The target is a PemK/MazF family toxin from a type II toxin-antitoxin system of Brevundimonas, possibly one domain of it. The site combines a largely hydrophobic helix face, the C-terminal tail that follows it, and a separate loop.

Target sequence: MNRGDIITVAVSGDHGKPRPAVVVQADIVQTGTILVCLMTSDTEKTAPYRLLLQPTPSNGLRKPSLVQADKIYPIALARCGEVIGCLDQTERAMLDLHLLFVLGLGVE

The starting binder is an antibody Fv: VH: EVQLLESGGGLVQPGGSLRLSCAASGFTVGSYYMAWVRQAPGKGLEWVSLLYGRVNFTYYADSVKGRFTISRDNSKNTLFLQMNRLRVEDTAVYFCVRANRNELWLYDLWGRGTLVTVSS VL: DIQMTQSPSTLSASVGDRVTMTCRASQTVNKYLAWYQQKPGKAPKLLIYQASTLQSGIPSRFSGSGSGTEFTLTISSLQPDDVATYYCQQQYFPPTFGLGTKVEIK

The two are predicted to dock like this:
Amino acid sequence: MNRGDIITVAVSGDHGKPRPAVVVQADIVQTGTILVCLMTSDTEKTAPYRLLLQPTPSNGLRKPSLVQADKIYPIALARCGEVIGCLDQTERAMLDLHLLFVLGLGVE
Amino acid sequence: EVQLLESGGGLVQPGGSLRLSCAASGFTVGSYYMAWVRQAPGKGLEWVSLLYGRVNFTYYADSVKGRFTISRDNSKNTLFLQMNRLRVEDTAVYFCVRANRNELWLYDLWGRGTLVTVSS
Amino acid sequence: DIQMTQSPSTLSASVGDRVTMTCRASQTVNKYLAWYQQKPGKAPKLLIYQASTLQSGIPSRFSGSGSGTEFTLTISSLQPDDVATYYCQQQYFPPTFGLGTKVEIK
Repeated sequence: MNRGDIITVAVSGDHGKPRPAVVVQADIVQTGTILVCLMTSDTEKTAPYRLLLQPTPSNGLRKPSLVQADKIYPIALARCGEVIGCLDQTERAMLDLHLLFVLGLGVE
Repeated sequence: EVQLLESGGGLVQPGGSLRLSCAASGFTVGSYYMAWVRQAPGKGLEWVSLLYGRVNFTYYADSVKGRFTISRDNSKNTLFLQMNRLRVEDTAVYFCVRANRNELWLYDLWGRGTLVTVSS
Repeated sequence: DIQMTQSPSTLSASVGDRVTMTCRASQTVNKYLAWYQQKPGKAPKLLIYQASTLQSGIPSRFSGSGSGTEFTLTISSLQPDDVATYYCQQQYFPPTFGLGTKVEIK
């Protein structure tokens, strides 16, 4: 798993469905967990700090989905499923922009 | 007084280069998302490029990617747009803009604009 | 990218008239829409953001409404100083603008 991969994660132990998430942790940071942004196909949850992605062969999405840059979670590696795709260069740059804003990085 | 002042516009032939400058006063350029927005004569507004200077993040519209470079000089509190391989379609008034800190992609401060004309 | 469509392209009214113009987005932008006023030979000026929030210093005769894909800008009583082109802009990245509505006085 590398930064920008779209994976499935188990966020609930009861009736929870695996959810897509994008890996946002730097590849060189290796712990027992991985930082992800949760995704949703409920596009009514749109906001300027959430990135809408269209399905592409490389990202592996089946329908339009929001990357929720405001929903950053550490997920245990044991709860991570398969890599279903990865972000392209443009999608990564857009994700980086949304994370910069949400995290307040570089704002004095 | 808080303001932006663009310079460096002019007449240039297709394939040529031009460098626009934007001098900021009353605030620090590096503390804001800064952008260039252009307006072709008699047309609407088009976002061109973004700089978030504190971490040197840049982003470009597809129409200018690979030809334009946004940058800054913090010691001069100045934003730049280097424009290479200019096309007739790049003819516009170029505005330097500051994004609002509290509302993403909202431009609360505009320069007067500088005219770039690309013509044979 | 999100396409923004404005109508009408030109609008003529008398001083004191109520003026309404519209903006439509190609997909939902929730409430995240801004309006700008541009007078001839000048830079645009921010009027309204988040569909209905008036920018500081803007006269209260300006108001905005809408959400999702449909938005309106209203001038309750048109003044000579309001002759301008009005642009909508969706507040997502990358920002995109409508082609404008030009307001004229008869």

HC and LC mark the binder's heavy and light chains, numbered sequentially rather than by an antibody scheme. All structures and outcomes here are computed, with no affinity measurements behind them.

## Trial 1: Two arginines

What happens if LC tyrosine 32 and LC tyrosine 92 both change to arginine?

Prediction: Computed binding drops sharply. Both tyrosines lie against target Ala47 and Pro48, and LC Tyr92 also hydrogen-bonds to that loop. The variant cannot be placed reliably, so the loss of ring packing is only a plausible cause.

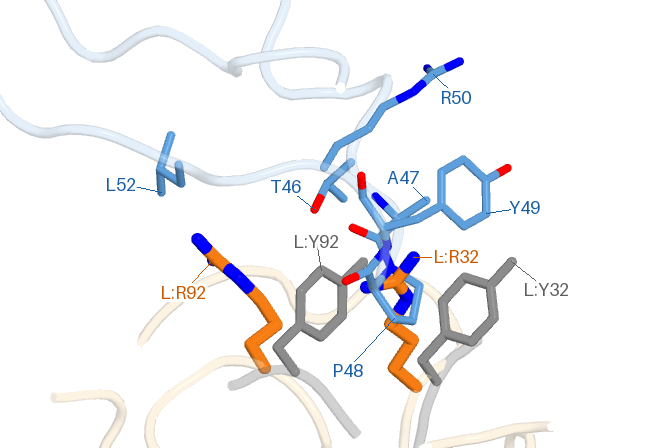
LC tyrosines 32 and 92 to arginine, overlaid on the earlier pose near target Thr46, Ala47 and Pro48, with old side chains gray, new ones orange and the target blue. In every panel, a dashed line is a polar contact in that particular model; some don't hold up in repeat predictions, and the text doesn't count them.

## Trial 2: Arginine and valine

What about HC glycine 30 to arginine with LC tyrosine 92 to valine?

Prediction: This design is predicted to bind better and becomes the parent sequence. LC Val92 gives up the tyrosine's hydrogen bonds but still touches target Ala47, while LC Thr28 and Asn30 now engage target Glu44. HC position 30 makes no stable contact before or after. The smaller valine may let the loop resettle, though neither change is tested alone.

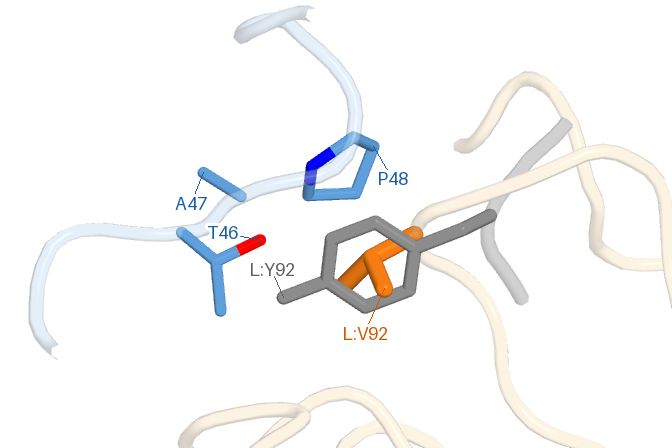
LC tyrosine 92 to valine, beside target Thr46, Ala47 and Pro48.

## Trial 3: LC position 32 alone

How does LC tyrosine 32 to arginine fare by itself?

Prediction: The modelled interaction gets much weaker. Arginine hydrogen-bonds to target Thr46 and the backbone of Ala47 and Arg50, but the ring's packing on Ala47 and Pro48 disappears, as do the neighboring contacts with Glu44. Hydrogen bonds seem a poor substitute for a flat ring against this nonpolar patch.

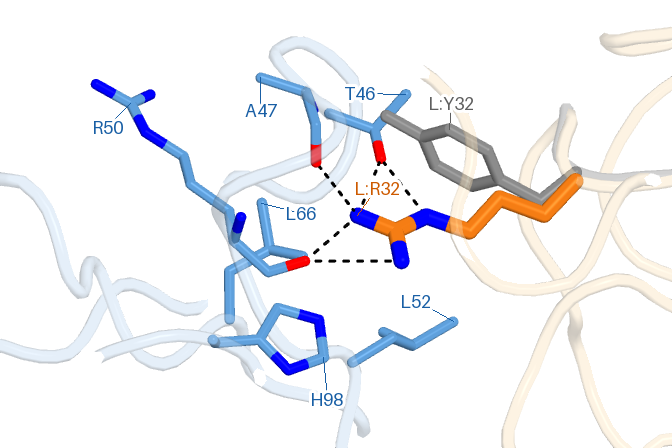
LC tyrosine 32 to arginine, with the old binder overlaid on the new pose, near target Thr46, Ala47 and Arg50.

## Trial 4: Glutamate and leucine

What follows from LC threonine 28 to glutamate with LC tyrosine 32 to leucine?

Prediction: The pair is strongly disfavored by the calculation. LC Leu32 meets target Thr46 instead of Ala47 and Pro48, and LC position 28 trades target Glu44 for a backbone hydrogen bond to Gln54. Leucine may lack the necessary shape, and the two glutamates may repel.

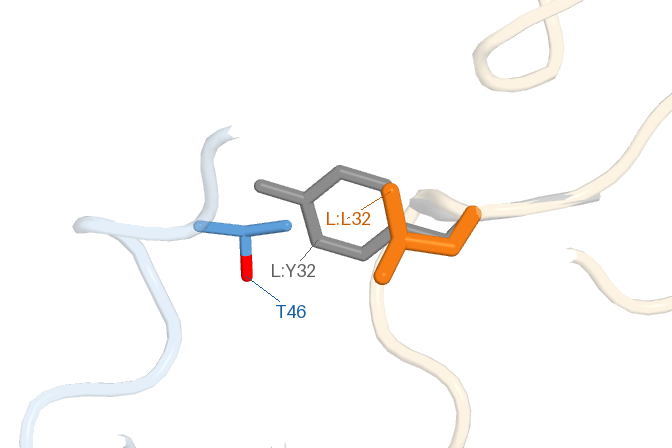
LC tyrosine 32 to leucine, with the old binder overlaid on the new pose, beside target Thr46.

## Trial 5: Leucine and glycine

How does the interface respond to HC phenylalanine 57 to leucine plus LC tyrosine 32 to glycine?

Prediction: The variant is far inferior by the score. In the parent sequence, HC Phe57 covers target Asp96, Leu97 and Leu100, while LC Tyr32 covers the loop. No trustworthy pose emerges, but removing both rings probably costs packing on both surfaces.

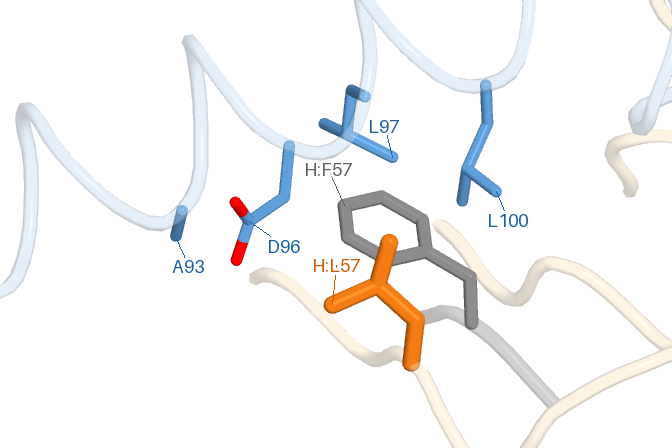
HC phenylalanine 57 to leucine, near target Ala93, Asp96, Leu97 and Leu100.

## Trial 6: Exchanging aromatics

Does it matter if HC tyrosine 33 changes to tryptophan and HC tyrosine 52 to phenylalanine?

Prediction: Computed binding stays about level, and the parent sequence stands. HC Trp33 keeps target Leu97 and exchanges Gly106 for Leu100. HC Phe52 still rests on target Leu105 and Gly106 without the hydroxyl's hydrogen bond, which suggests that bond is dispensable.

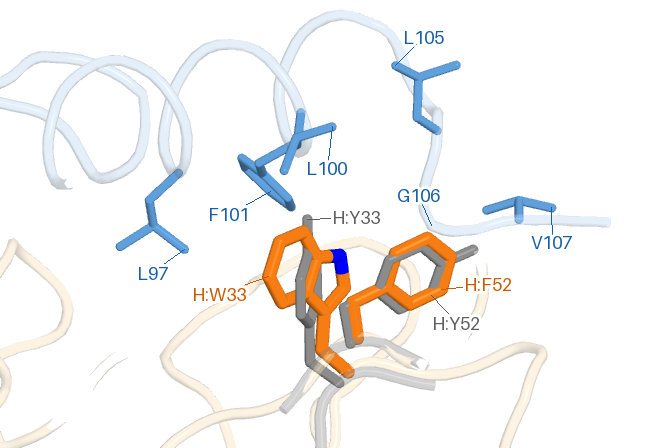
HC tyrosine 33 to tryptophan and tyrosine 52 to phenylalanine, near target Leu97, Leu100, Leu105 and Gly106.

## Trial 7: Reversing a charge

What comes of HC glutamate 103 to arginine with LC valine 29 to leucine?

Prediction: The modelled interaction is essentially unchanged, and neither change is kept. Before and after, HC position 103 only grazes target Phe101, and LC position 29 target Thr46. Both appear too peripheral to matter much.

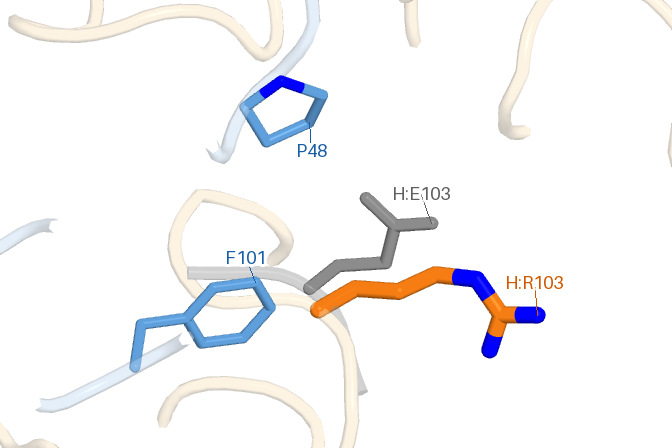
HC glutamate 103 to arginine, near target Pro48 and Phe101.

## Trial 8: Both third CDRs

Where do HC leucine 104 to alanine and LC glutamine 91 to methionine lead?

Prediction: The variant is predicted to bind worse. HC Leu104 spans target Leu97 and Phe101, whereas alanine reaches only Phe101. Either residue at LC position 91 merely brushes target Pro48, so reduced coverage of the helix is the likelier cause.

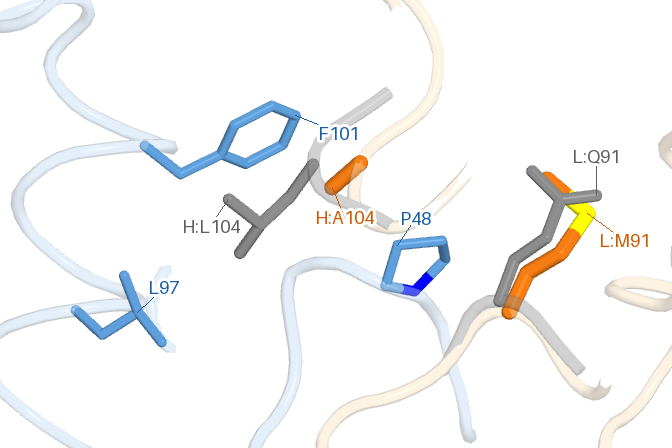
HC leucine 104 to alanine and LC glutamine 91 to methionine, with target Pro48, Leu97 and Phe101.

## Trial 9: Serine and lysine

What if LC threonine 28 changes to serine and LC tyrosine 32 to lysine?

Prediction: Computed binding goes down steeply. The original residues touch target Glu44, Ala47 and Pro48, but the variant's placement is too uncertain to interpret. Every replacement of LC Tyr32 so far accompanies a large loss, pointing again to its ring.

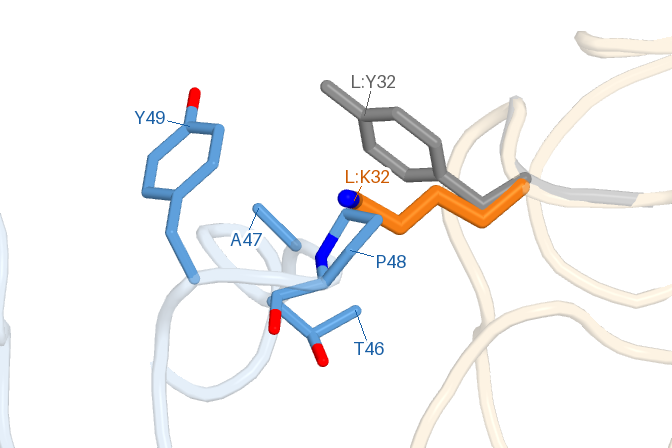
LC tyrosine 32 to lysine, overlaid on the earlier pose near target Ala47 and Pro48.

## Trial 10: Phenylalanine and lysine

How do HC asparagine 102 to phenylalanine and LC threonine 28 to lysine compare with the parent sequence?

Prediction: They are inferior by the score. LC Lys28 retains contact with target Glu44 and adds a salt bridge, while HC position 102 still only skims target Phe101. These contacts do not explain the decline.

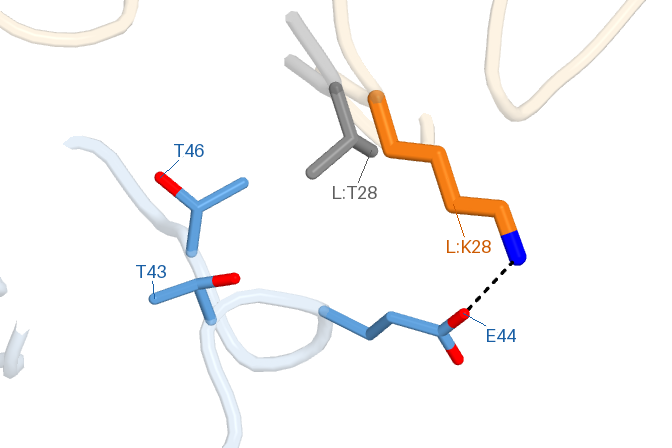
LC threonine 28 to lysine, beside target Thr43, Glu44 and Thr46.

## Trial 11: Two aliphatic side chains

What is the effect of LC threonine 28 to isoleucine with LC phenylalanine 93 to leucine?

Prediction: The modelled interaction gets weaker. LC Ile28 stays against target Glu44, and LC Leu93 settles on target Leu52, which the phenylalanine hardly reaches. Again, the contacts offer no clear reason.

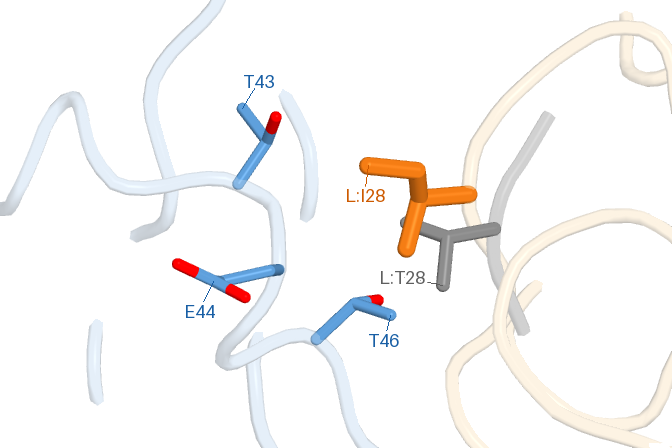
LC threonine 28 to isoleucine, beside target Thr43, Glu44 and Thr46.

## Trial 12: Leucine and tryptophan

What should we expect from HC tyrosine 52 to leucine with LC glutamine 27 to tryptophan?

Prediction: Computed binding goes up, and both changes enter the parent sequence. HC Leu52 leaves target Leu105, keeps Gly106 and gains Leu97 and Leu100, a natural hydrophobic match. LC Trp27 lies against target Pro64, whereas glutamine only grazes target Leu52. Either new patch could outweigh the contacts lost by HC Val55 and LC Thr28.

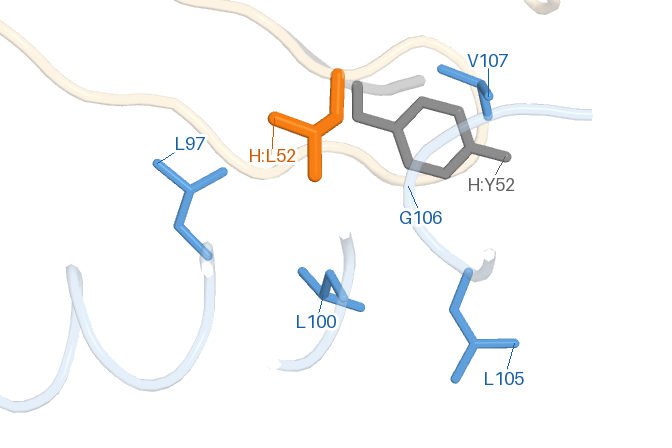
HC tyrosine 52 to leucine, among target Leu97, Leu100, Leu105 and Gly106.

## Trial 13: Tyrosine and isoleucine

What happens on changing HC leucine 52 back to tyrosine, along with HC tryptophan 105 to isoleucine?

Prediction: This variant is predicted to bind far worse. HC Tyr52 hydrogen-bonds to the target's tail but leaves the helix, and HC Ile105 loses the tryptophan's contact with target Leu97. A backbone hydrogen bond that HC Arg30 makes to target Glu108 in the parent sequence also goes. Both changes withdraw packing from Leu97, which may explain the loss.

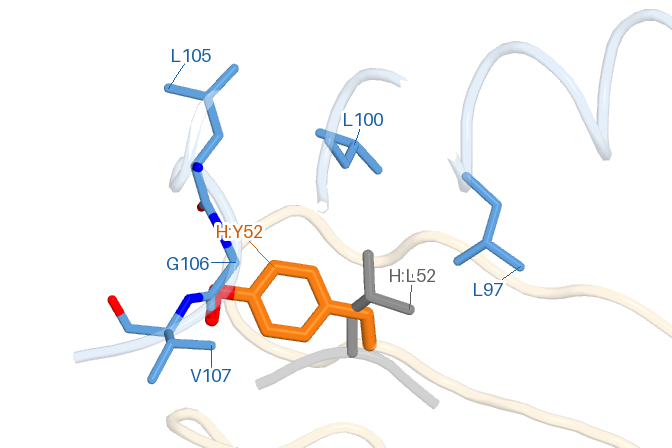
HC leucine 52 to tyrosine, among target Leu97, Leu100, Leu105 and Gly106.

## Trial 14: A proline

How does HC arginine 54 to proline perform?

Prediction: It is disfavored by the calculation. Arginine runs along target Leu105 through Glu108, with a backbone-to-backbone hydrogen bond to Gly106. Proline loses that bond and the Leu105 contact, plausibly because it is shorter, more rigid and lacks an amide hydrogen.

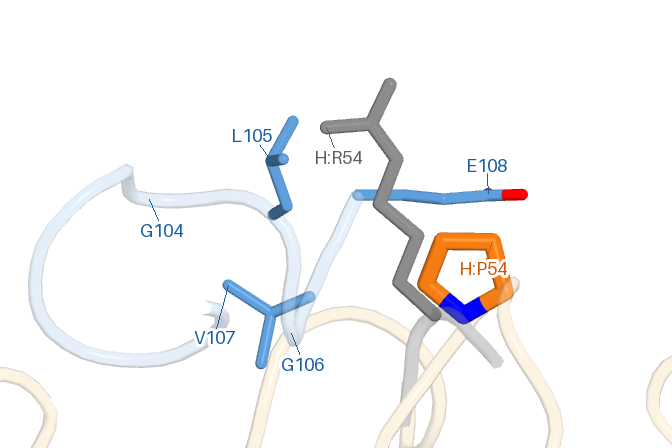
HC arginine 54 to proline, alongside target Gly104 through Glu108.

## Trial 15: LC position 93 alone

What does LC phenylalanine 93 to serine do?

Prediction: The modelled interaction gets stronger, and the change is kept. In the current parent sequence, the phenylalanine presses on target Met94, Leu97 and His98, while serine has no persistent contact. Relief of crowding is possible, but the contacts alone do not explain the gain.

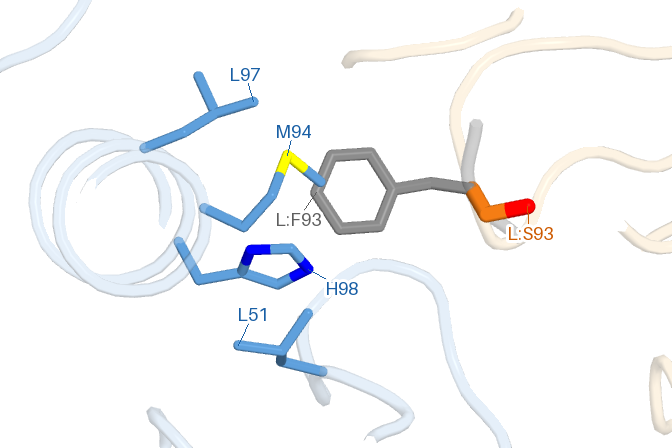
LC phenylalanine 93 to serine, near target Met94, Leu97 and His98.

## What this target wants

The best design comes from trial 15 and is predicted to bind far better than the start. It carries HC Arg30 and Leu52 with LC Trp27, Val92 and Ser93.

Final sequence: VH: EVQLLESGGGLVQPGGSLRLSCAASGFTVRSYYMAWVRQAPGKGLEWVSLLLGRVNFTYYADSVKGRFTISRDNSKNTLFLQMNRLRVEDTAVYFCVRANRNELWLYDLWGRGTLVTVSS VL: DIQMTQSPSTLSASVGDRVTMTCRASWTVNKYLAWYQQKPGKAPKLLIYQASTLQSGIPSRFSGSGSGTEFTLTISSLQPDDVATYYCQQQVSPPTFGLGTKVEIK

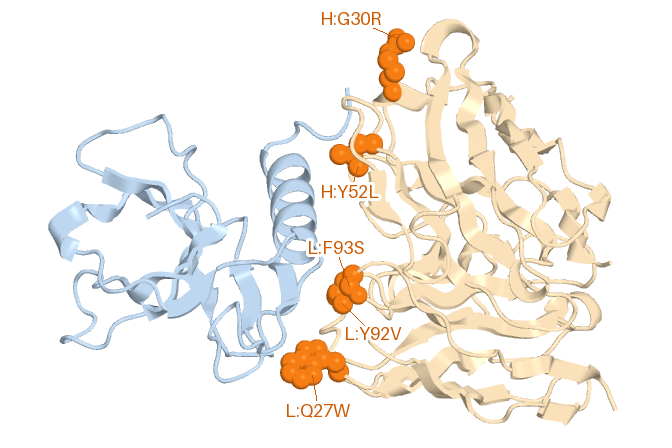
The final complex, with the target pale blue, the binder pale orange and side chains that differ from the start as orange spheres.

On the target helix, the predictions favor hydrophobic coverage of Leu97, Leu100 and Phe101. This comes from leucines at HC positions 50, 52 and 104 and the rings of HC Tyr33, Phe57 and Trp105.

Along the tail, they favor backbone hydrogen bonds from HC Gly53 and Arg54 to target Gly106, and arginines around target Glu108, which forms a salt bridge with HC Arg30 in the final model.

At the loop, the clearest preference is for LC Tyr32 against target Ala47 and Pro48. The favored design surrounds it with compact residues at LC positions 92 and 93 and a large ring at LC position 27, touching target Thr43, Leu52 and Pro64. Of the retained changes, only the serine is tested alone.

The calculations argue against replacing LC Tyr32 or putting proline at HC position 54. Less certainly, since the evidence comes from paired changes, they discourage shrinking HC Leu104 or Trp105 and altering LC Thr28. An added hydrogen bond or salt bridge does not guarantee better predicted binding.